# Substitutions in a minibinder for fibrinogen C domain-containing protein 1

The target is the fibrinogen C-terminal domain of fibrinogen C domain-containing protein 1 from Macaca fascicularis.

Target sequence: CATGSRPRDCLDVLLSGQQDDGIYSVFPTHYPAGFQVYCDMRTDGGGWTVFQRREDGSVNFFRGWDAYRDGFGRLTGEHWLGLKRIHALTTQTAYELHVDLEDFDNGTAYARYGSFGVGLFSVDPEEDGYPLTVADYSGTAGDSLLKHSGMRFTTKDRDSDHSENNCAAFYRGAWWYRNCHTSNLNGQYLRGAHTSYADGVEWSSWTGWQYSLKFSEMKIRPVR

Starting binder: QHPSVQDYFNMASPELQAEFQRRLAEFLKKLEEAKKAGLSTEEFNKRFIELQEEFEKYIQKFVKKVQ

Predicted complex (target, then binder):
């Protein structure tokens, strides 16, 4: 049964009888004040809590640590939910990740990861840099995230990557950079093919490092 | 404090720009060859990491030359 008036995430919202995509309040176990999220109720049976969307380039994603910690953008459009909220969600139970991608020729692809979380083993997740846990790839886009597992989140003003130089500055984004990336979904909205290297909205296993995607959406749901 | 790889590329001499473009093309070609080689997932991931690390090391040197 659903948790009634205090759903813990979008799956609880769905199970309470709400079948429309849209904005809902959720109340994770360790975040009792709650916050609003966008719920995707249509993809693969629904119940997905969205934490990242790119679609039109209207929001500046080249932001610092405080913005990525707290969230920015608009829930009905381009946004980042915030590392503190993603942590609150993914520490409730085991979560899977779904990533939807679209290019400028109406092509679509997806990636699914059977295990996903940020800061799962941290005493202080912000001090630890919200380390990525991700595993169990399937999908049509190819894997561009498993190589980032275990990395800390890096922004232009907080360098936690494995590079001598700040990967977020180098590639104009924010991510769990290594040295540096195979995906860069928080990169520059360069609208398709570009001559620069790896600084766009990229999922390298699908479209490479010189093609900036039209659409991306990252969303999470409890493992069934 | 926040220059990107593209910023460094734009500041570089024509000779350094040409070298960068050659090395990028070489990296992408080798990666495409690895994709077509019939490697296991494990073998491909190892080769991929090797190629990417090599190119990222070049980028570090390139940045230092431009500075």
């Amino acid at each position: 049964c659903a948790t009634g008036s205090r759903p813990r995430d979008c799956l609880d919202v769905l199970l309470s009888g709400q079948q429309d995509d849209g904005i809902y309040s959720v109340f994770p176990t360790h975040y009792p004040a709650g916050f609003q999220v966008y719920c995707d109720m249509r993809t693969d049976g629904g119940g997905w809590t969205v934490f990242q969307r790119r679609e039109d380039g209207s929001v500046n994603f080249f932001r610092g640590w405080d913005a990525y910690r707290d969230g920015f953008g608009r829930l009905t459009g381009e946004h980042w939910l915030g590392l503190k909220r993603i942590h609150a969600l993914t520490t409730q139970t085991a979560y899977e990740l779904h990533v939807d991608l679209e290019d400028f020729d109406n092509g679509t692809a997806y990636a699914r990861y059977g295990s996903f979380g940020v800061g799962l083993f941290s005493v202080d997740p912000e001090e630890d840099g919200y380390p990525l846990t991700v595993a169990d790839y399937s999908g049509t886009a190819g894997d561009s995230l498993l190589k980032h597992s275990g990395m800390r989140f890096t922004t232009k003003d907080r360098d936690s990557d494995h590079s001598e130089n700040n990967c977020a500055a180098f590639y104009r984004g924010a991510w769990w950079y290594r040295n540096c990336h195979t995906s860069n979904l928080n990169g520059q909205y360069l609208r398709g093919a570009h001559t620069s290297y790896a600084d766009g909205v990229e999922w390298s296993s699908w479209t490479g490092w010189q093609y900036s995607l039209k659409f991306s959406e990252m969303k999470i749901r409890p493992v069934r | 404090q926040h220059p990107s790889v593209q910023d460094y590329f734009n500041m570089a001499s024509p000779e350094l720009q040409a070298e960068f473009q050659r090395r990028l093309a070489e990296f992408l070609k080798k990666l495409e060859e690895a994709k077509k080689a019939g490697l296991s997932t494990e073998e491909f991931n190892k080769r991929f990491i090797e190629l990417q690390e090599e190119f990222e090391k070049y980028i570090q040197k390139f940045v230092k030359k431009v500075q």

Every structure and effect on binding here is a computed prediction, presumably a fair guess, and none has been measured.

1. Q: What do Q52H and Q60D, both in helix 3, do to the starting binder? A: The variant scores about level with the start, which remains the parent. Binder His52 trades glutamine's hydrogen bond to the target's His181 backbone for packing against Trp209. Binder Asp60 keeps a hydrogen bond to target Asn165 but loses the one to Ser163.

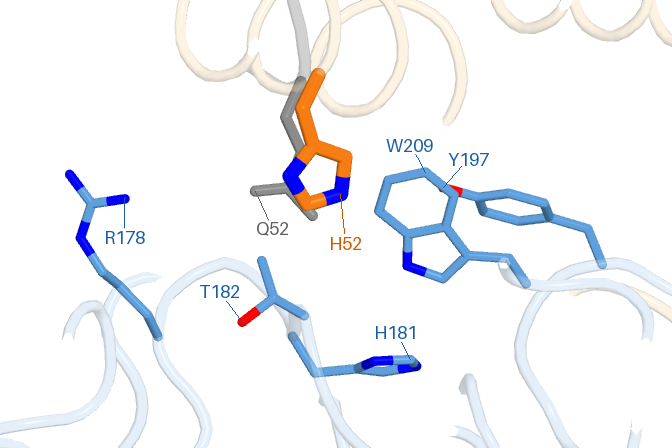
Q52H near target His181 and Trp209, with the old side chain gray, the new one orange and target residues blue. Dashes in these pictures mark polar contacts in a single prediction; a bond that most other predictions lack is treated as absent in the text.

2. Q: What about Q52E alone? A: It scores slightly above the parent and is carried forward. Binder Glu52 gives up the hydrogen bond to the target's His181 backbone, but forms a salt bridge with Lys147 and rests against Trp209. Histidine also reached Trp209, so the negative charge is the likelier source of the gain.

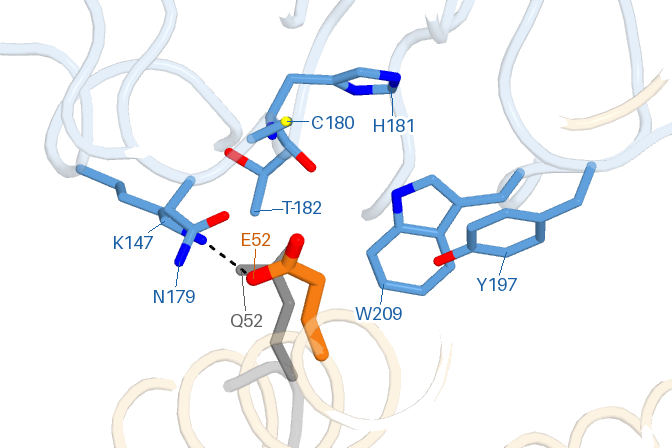
Q52E with target Lys147, His181 and Trp209.

3. Q: How do N45T and F48L in helix 3 fare? A: The pair scores above the parent, and both are kept. Binder Thr45 meets target Asp143 and Leu146, where asparagine had no lasting contact. Binder Leu48 retains phenylalanine's target partners, Thr182, Ser204, Ser205 and Trp209. Elsewhere, binder Thr41 reaches target Tyr137, Phe44 reaches Ser205, and Glu52 hydrogen-bonds to the His181 backbone. The helix may sit more snugly, though neither substitution can be credited alone.

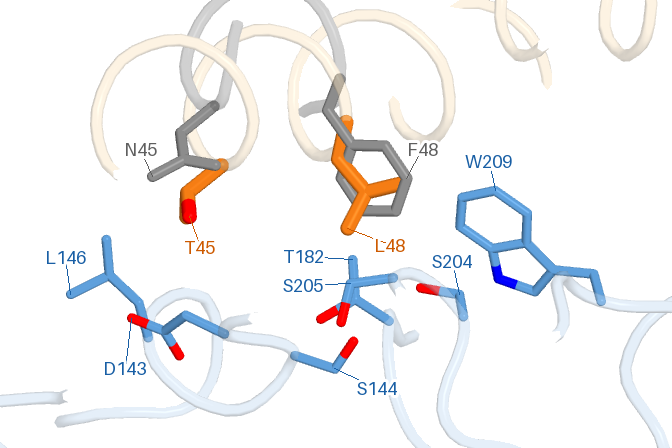
N45T and F48L with target Asp143, Leu146, Ser204, Ser205 and Trp209.

4. Q: What follows from H2Q in the N-terminal loop and L31V in helix 2? A: This design scores slightly above the parent and replaces it. Binder Gln2 keeps histidine's contact with target Ala169 and adds a backbone hydrogen bond to Arg172. Binder Val31 touches target Trp209, as leucine did. The added bond may help, but the two substitutions' effects cannot be separated.

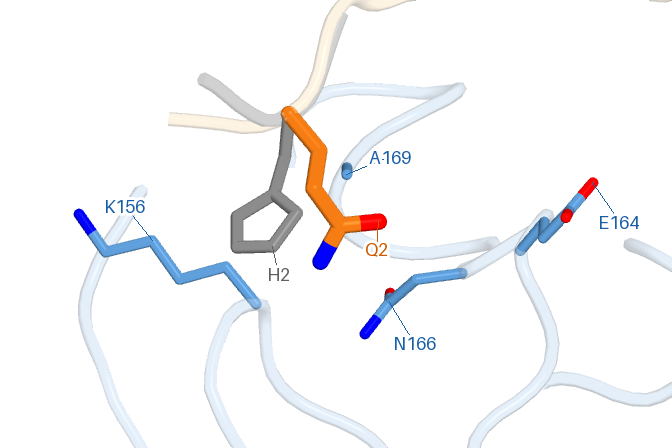
H2Q with target Lys156, Glu164, Asn166 and Ala169.

5. Q: What happens with V5L in helix 1 and Q60E in helix 3? A: They score about the same as the parent, which stays. Binder Leu5 preserves valine's backbone hydrogen bond to target Phe170 and its packing against Phe170 and Tyr171, and also reaches Tyr197. Binder Glu60 leaves target Asn165 and hydrogen-bonds to Asn179, but lies near the negative Glu164. Repulsion may offset the new contacts.

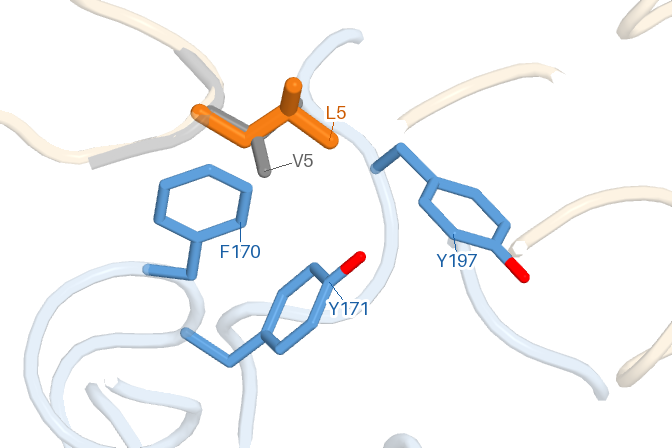
V5L with target Phe170, Tyr171 and Tyr197.

6. Q: How does E56M in helix 3 compare? A: It scores slightly below the parent and is dropped. Binder Glu56 hydrogen-bonds to target Tyr171 and lies against Asn179 and Cys180. Methionine keeps the latter contacts and adds Phe170, but loses Tyr171. Its flexible chain seems to fill the space without making up for the hydrogen bond.

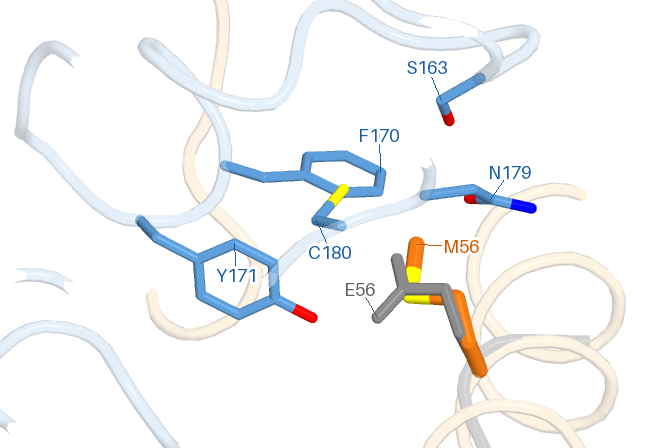
E56M with target Phe170, Tyr171, Asn179 and Cys180.

7. Q: And F55A, next door in helix 3? A: The alanine variant scores below the parent, so Phe55 stays. The binder's ring lies against target Tyr197, which alanine hardly reaches. Losing that aromatic packing probably explains the drop, despite new contacts from binder Gln1 and Leu24.

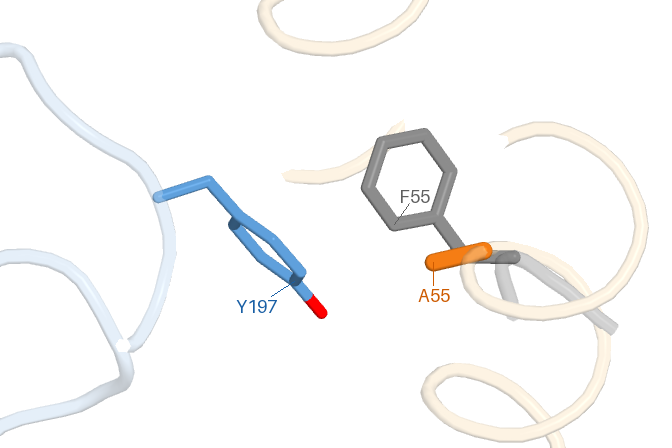
F55A with target Tyr197.

8. Q: What comes of pairing Q2H in the N-terminal loop with F44T in helix 3? A: The result is roughly a tie, and the parent stands. Binder His2 still touches target Ala169 but lacks the backbone hydrogen bond to Arg172. Binder Thr44 loses phenylalanine's contact with target Ser205, while binder Lys35 picks up Ser205 and the Ser204 backbone. These shifts may cancel, or the lost contacts may matter little.

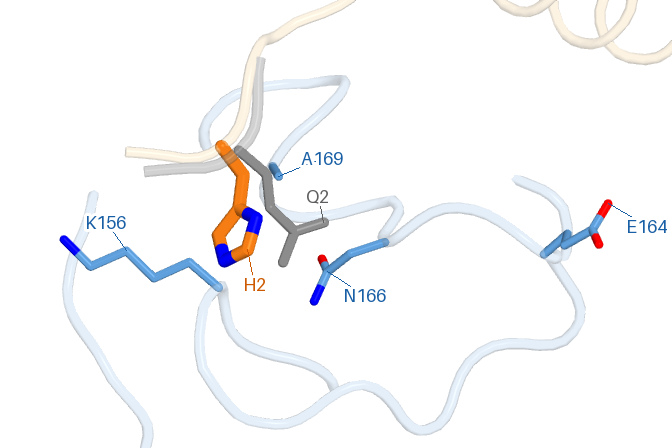
Q2H with target Lys156, Glu164, Asn166 and Ala169.

9. Q: Where do V5L in helix 1 and L48F in helix 3 leave the design? A: Slightly below the parent, so neither is kept. Binder Leu5 again adds target Tyr197, and Phe48 adds target Thr182, but binder Ser4 and Thr41 lose target Phe170 and Tyr137, respectively. Read with steps 3 and 5, this suggests that leucine fits position 48 better than a bulky ring, although no step isolates it.

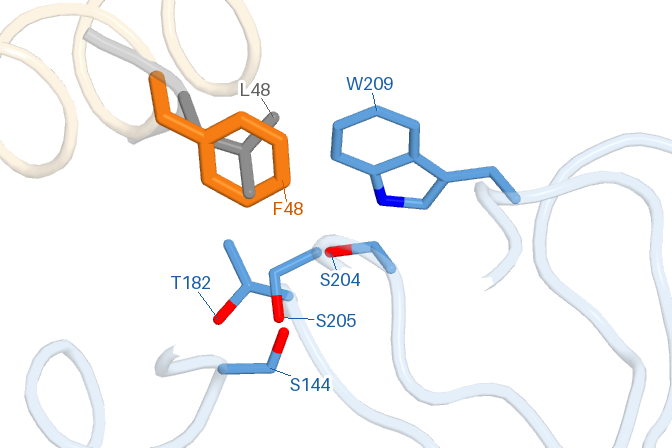
L48F with target Thr182, Ser204, Ser205 and Trp209.

10. Q: What is the effect of F27V in helix 2 with F44Q in helix 3? A: The pair scores below the parent and is set aside. Binder Phe27 spans target Tyr197 and Trp209, whereas valine only grazes Trp209. Binder Gln44 loses the contact with target Ser205. Since Phe44 was replaced in step 8 at no clear net cost, the missing ring at 27 is the likelier cause.

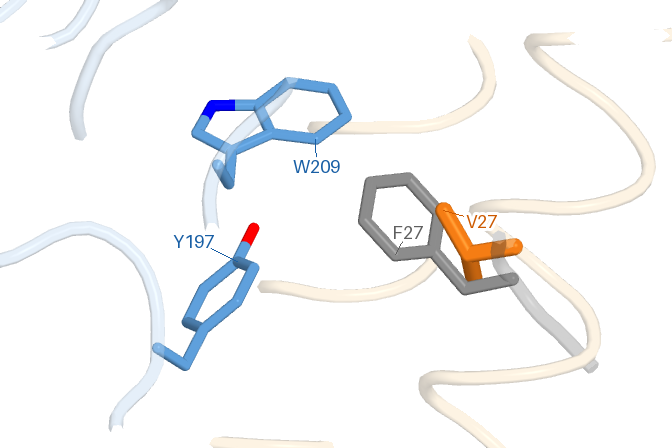
F27V with target Tyr197 and Trp209.

11. Q: What does Q2L do in the N-terminal loop? A: It scores on a par with the parent, which is retained. Like glutamine, binder Leu2 touches target Ala169 and hydrogen-bonds through its backbone to Arg172. That bond needs no polar side chain, which may explain the tolerance.

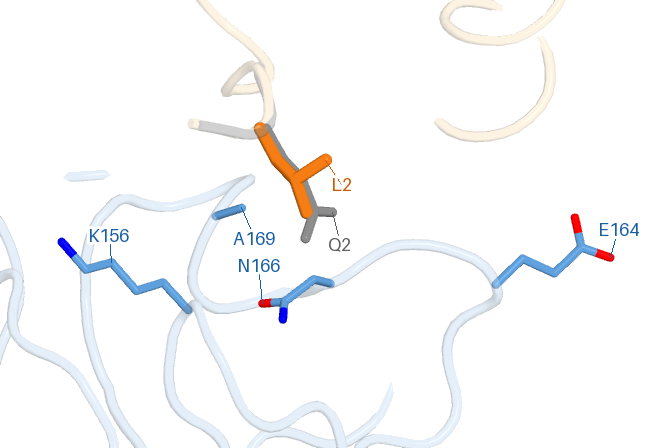
Q2L with target Lys156, Glu164, Asn166 and Ala169.

12. Q: How does the design respond to F27N in helix 2 and L48H in helix 3? A: It scores below the parent, and both are discarded. Binder Asn27 loses phenylalanine's hold on target Tyr197 and Trp209. Binder His48 keeps leucine's packing partners and adds hydrogen bonds to target Ser204 and the Ser205 backbone. As in step 10, removing Phe27 is a plausible cause, though a polar residue at 48 may carry its own cost.

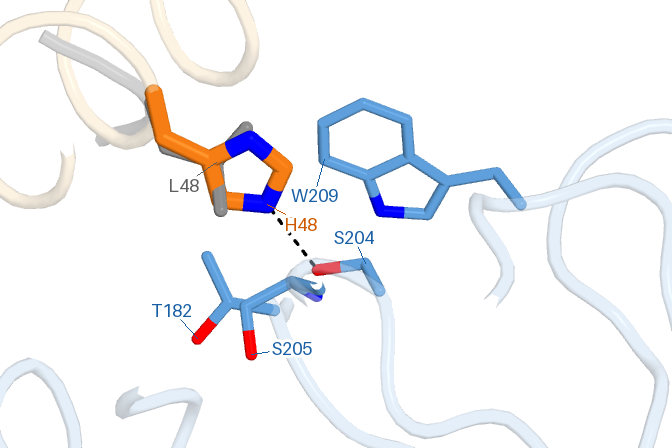
L48H with target Ser204, Ser205 and Trp209.

13. Q: What about E56L and Q60H, a turn apart in helix 3? A: Together they score far below the parent and go no further. Binder Leu56 keeps only target Asn179, losing Cys180 and the hydrogen bond to Tyr171. Binder His60 leaves target Asn165, hydrogen-bonds to Ser163 and touches Phe170. Branched leucine may suit this partly polar site less than methionine did, but His60 could share the blame.

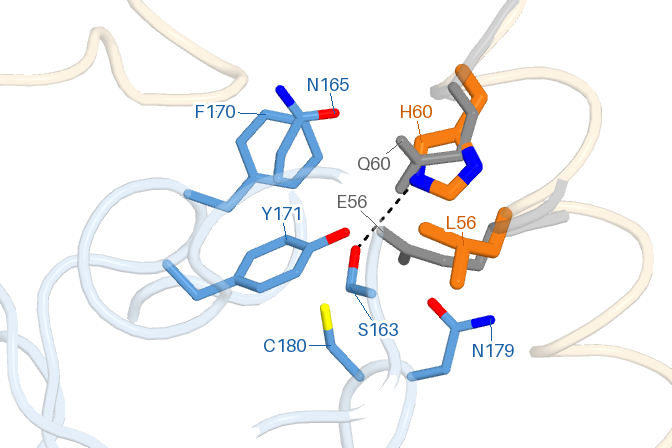
E56L and Q60H with target Ser163, Asn165, Phe170, Tyr171 and Asn179.

14. Q: How do P3I in the N-terminal loop and E53D in helix 3 compare? A: They score about even with the parent and are not adopted. Binder Ile3, like proline, only brushes target Ala169 and Phe170. Binder Asp53 maintains glutamate's salt bridge to target Lys147, suggesting that a shorter acid is enough here.

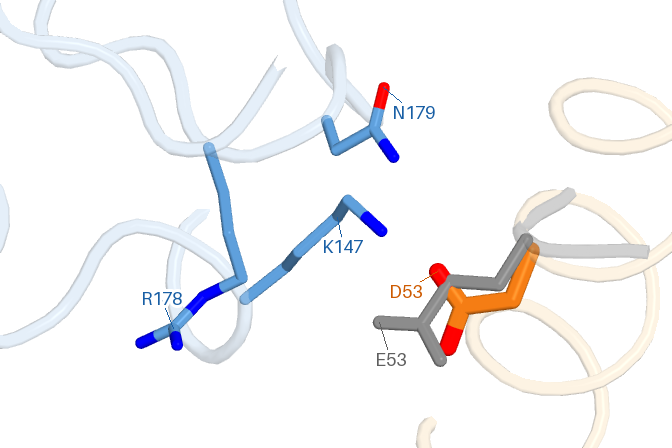
E53D with target Lys147, Arg178 and Asn179.

15. Q: What happens with E52A in helix 3? A: Alanine scores below the parent, so glutamate stays. Binder Ala52 still touches target Trp209, but the salt bridge to Lys147 and the hydrogen bonds to the Cys180 and His181 backbones disappear. Together with step 2, this points to the carboxylate as the useful part of the residue.

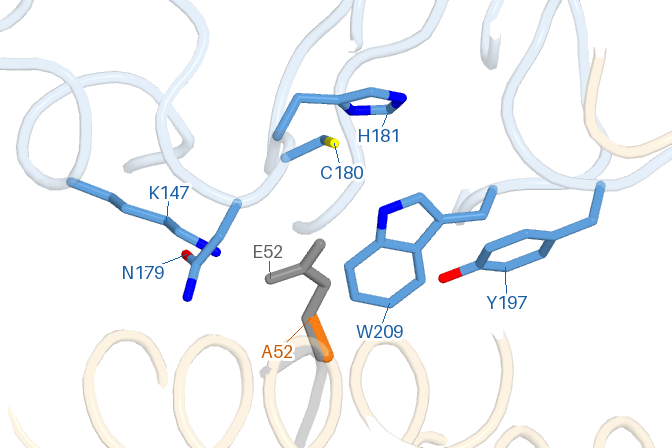
E52A with target Lys147, Cys180, His181 and Trp209.

16. Q: What does Q67K do at the binder's C-terminus? A: It scores much like the parent, which remains in place. Binder Gln67 has no stable partner, and lysine only skims target Asn165, probably too lightly to matter.

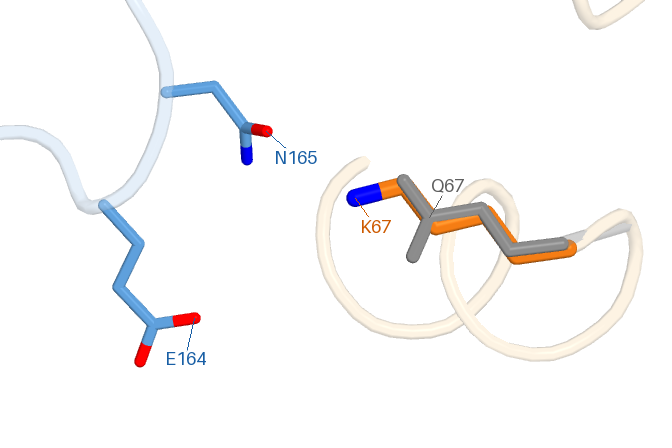
Q67K with target Glu164 and Asn165.

17. Q: And Q1Y at the N-terminus? A: This substitution scores about level with the parent and is not kept. Binder Gln1 rests against target Arg172, while tyrosine finds no consistent contact. The packing at this end of the chain therefore seems to contribute little.

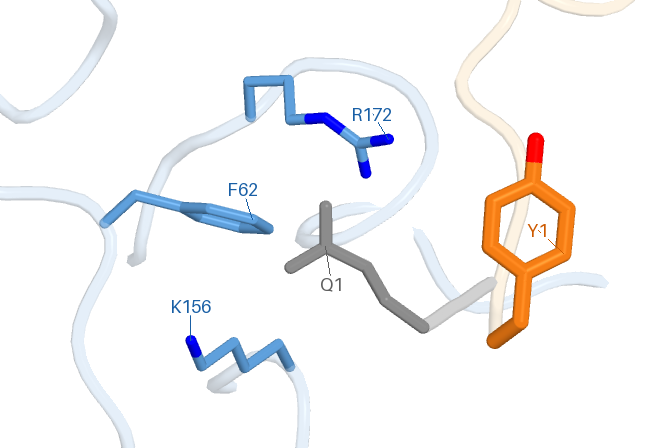
Q1Y with target Phe62, Lys156 and Arg172.

The best design is the one from step 4, carrying H2Q, L31V, N45T, F48L and Q52E. It scores far above the start, and its interface is predicted with confidence.

Final binder: QQPSVQDYFNMASPELQAEFQRRLAEFLKKVEEAKKAGLSTEEFTKRLIELEEEFEKYIQKFVKKVQ

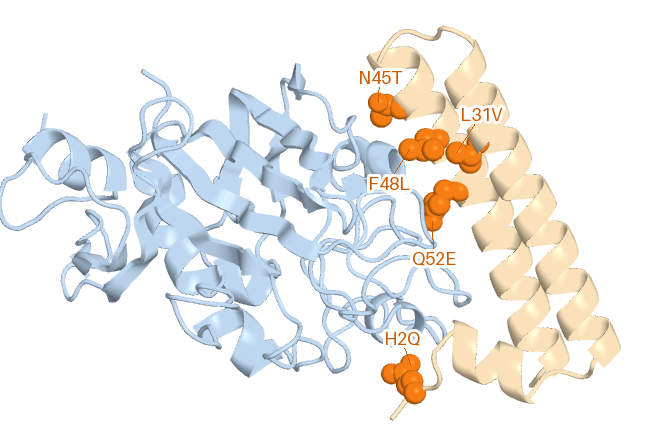
The final complex, with the target pale blue, the binder pale orange and side chains that differ from the start as orange spheres.

What does this target want from a binder? The predictions favor acidic side chains along helix 3. Binder Glu52 pairs with target Lys147 and bonds to the Cys180 and His181 backbones, and binder Glu56 hydrogen-bonds to target Tyr171. Either acid at binder position 53 reaches Lys147.

They also favor aromatic rings against the target's own: binder Phe55 on Tyr197, and Phe27 across Tyr197 and Trp209. Binder Thr45 and Leu48 are favored as a pair, the former against target Asp143 and Leu146, the latter against Ser204, Ser205 and Trp209. In helix 1, binder Val5 meets target Phe170 and Tyr171, and Asp7 forms a salt bridge with target Arg172, though neither is tested alone. Binder positions 1, 2, 3 and 67 appear fairly tolerant.

For predicted binding, avoid shrinking the rings at 27 and 55, removing the acid at 52, or making 56 hydrophobic, especially as leucine alongside His60. Extra contacts elsewhere do not make up for those losses in these variants.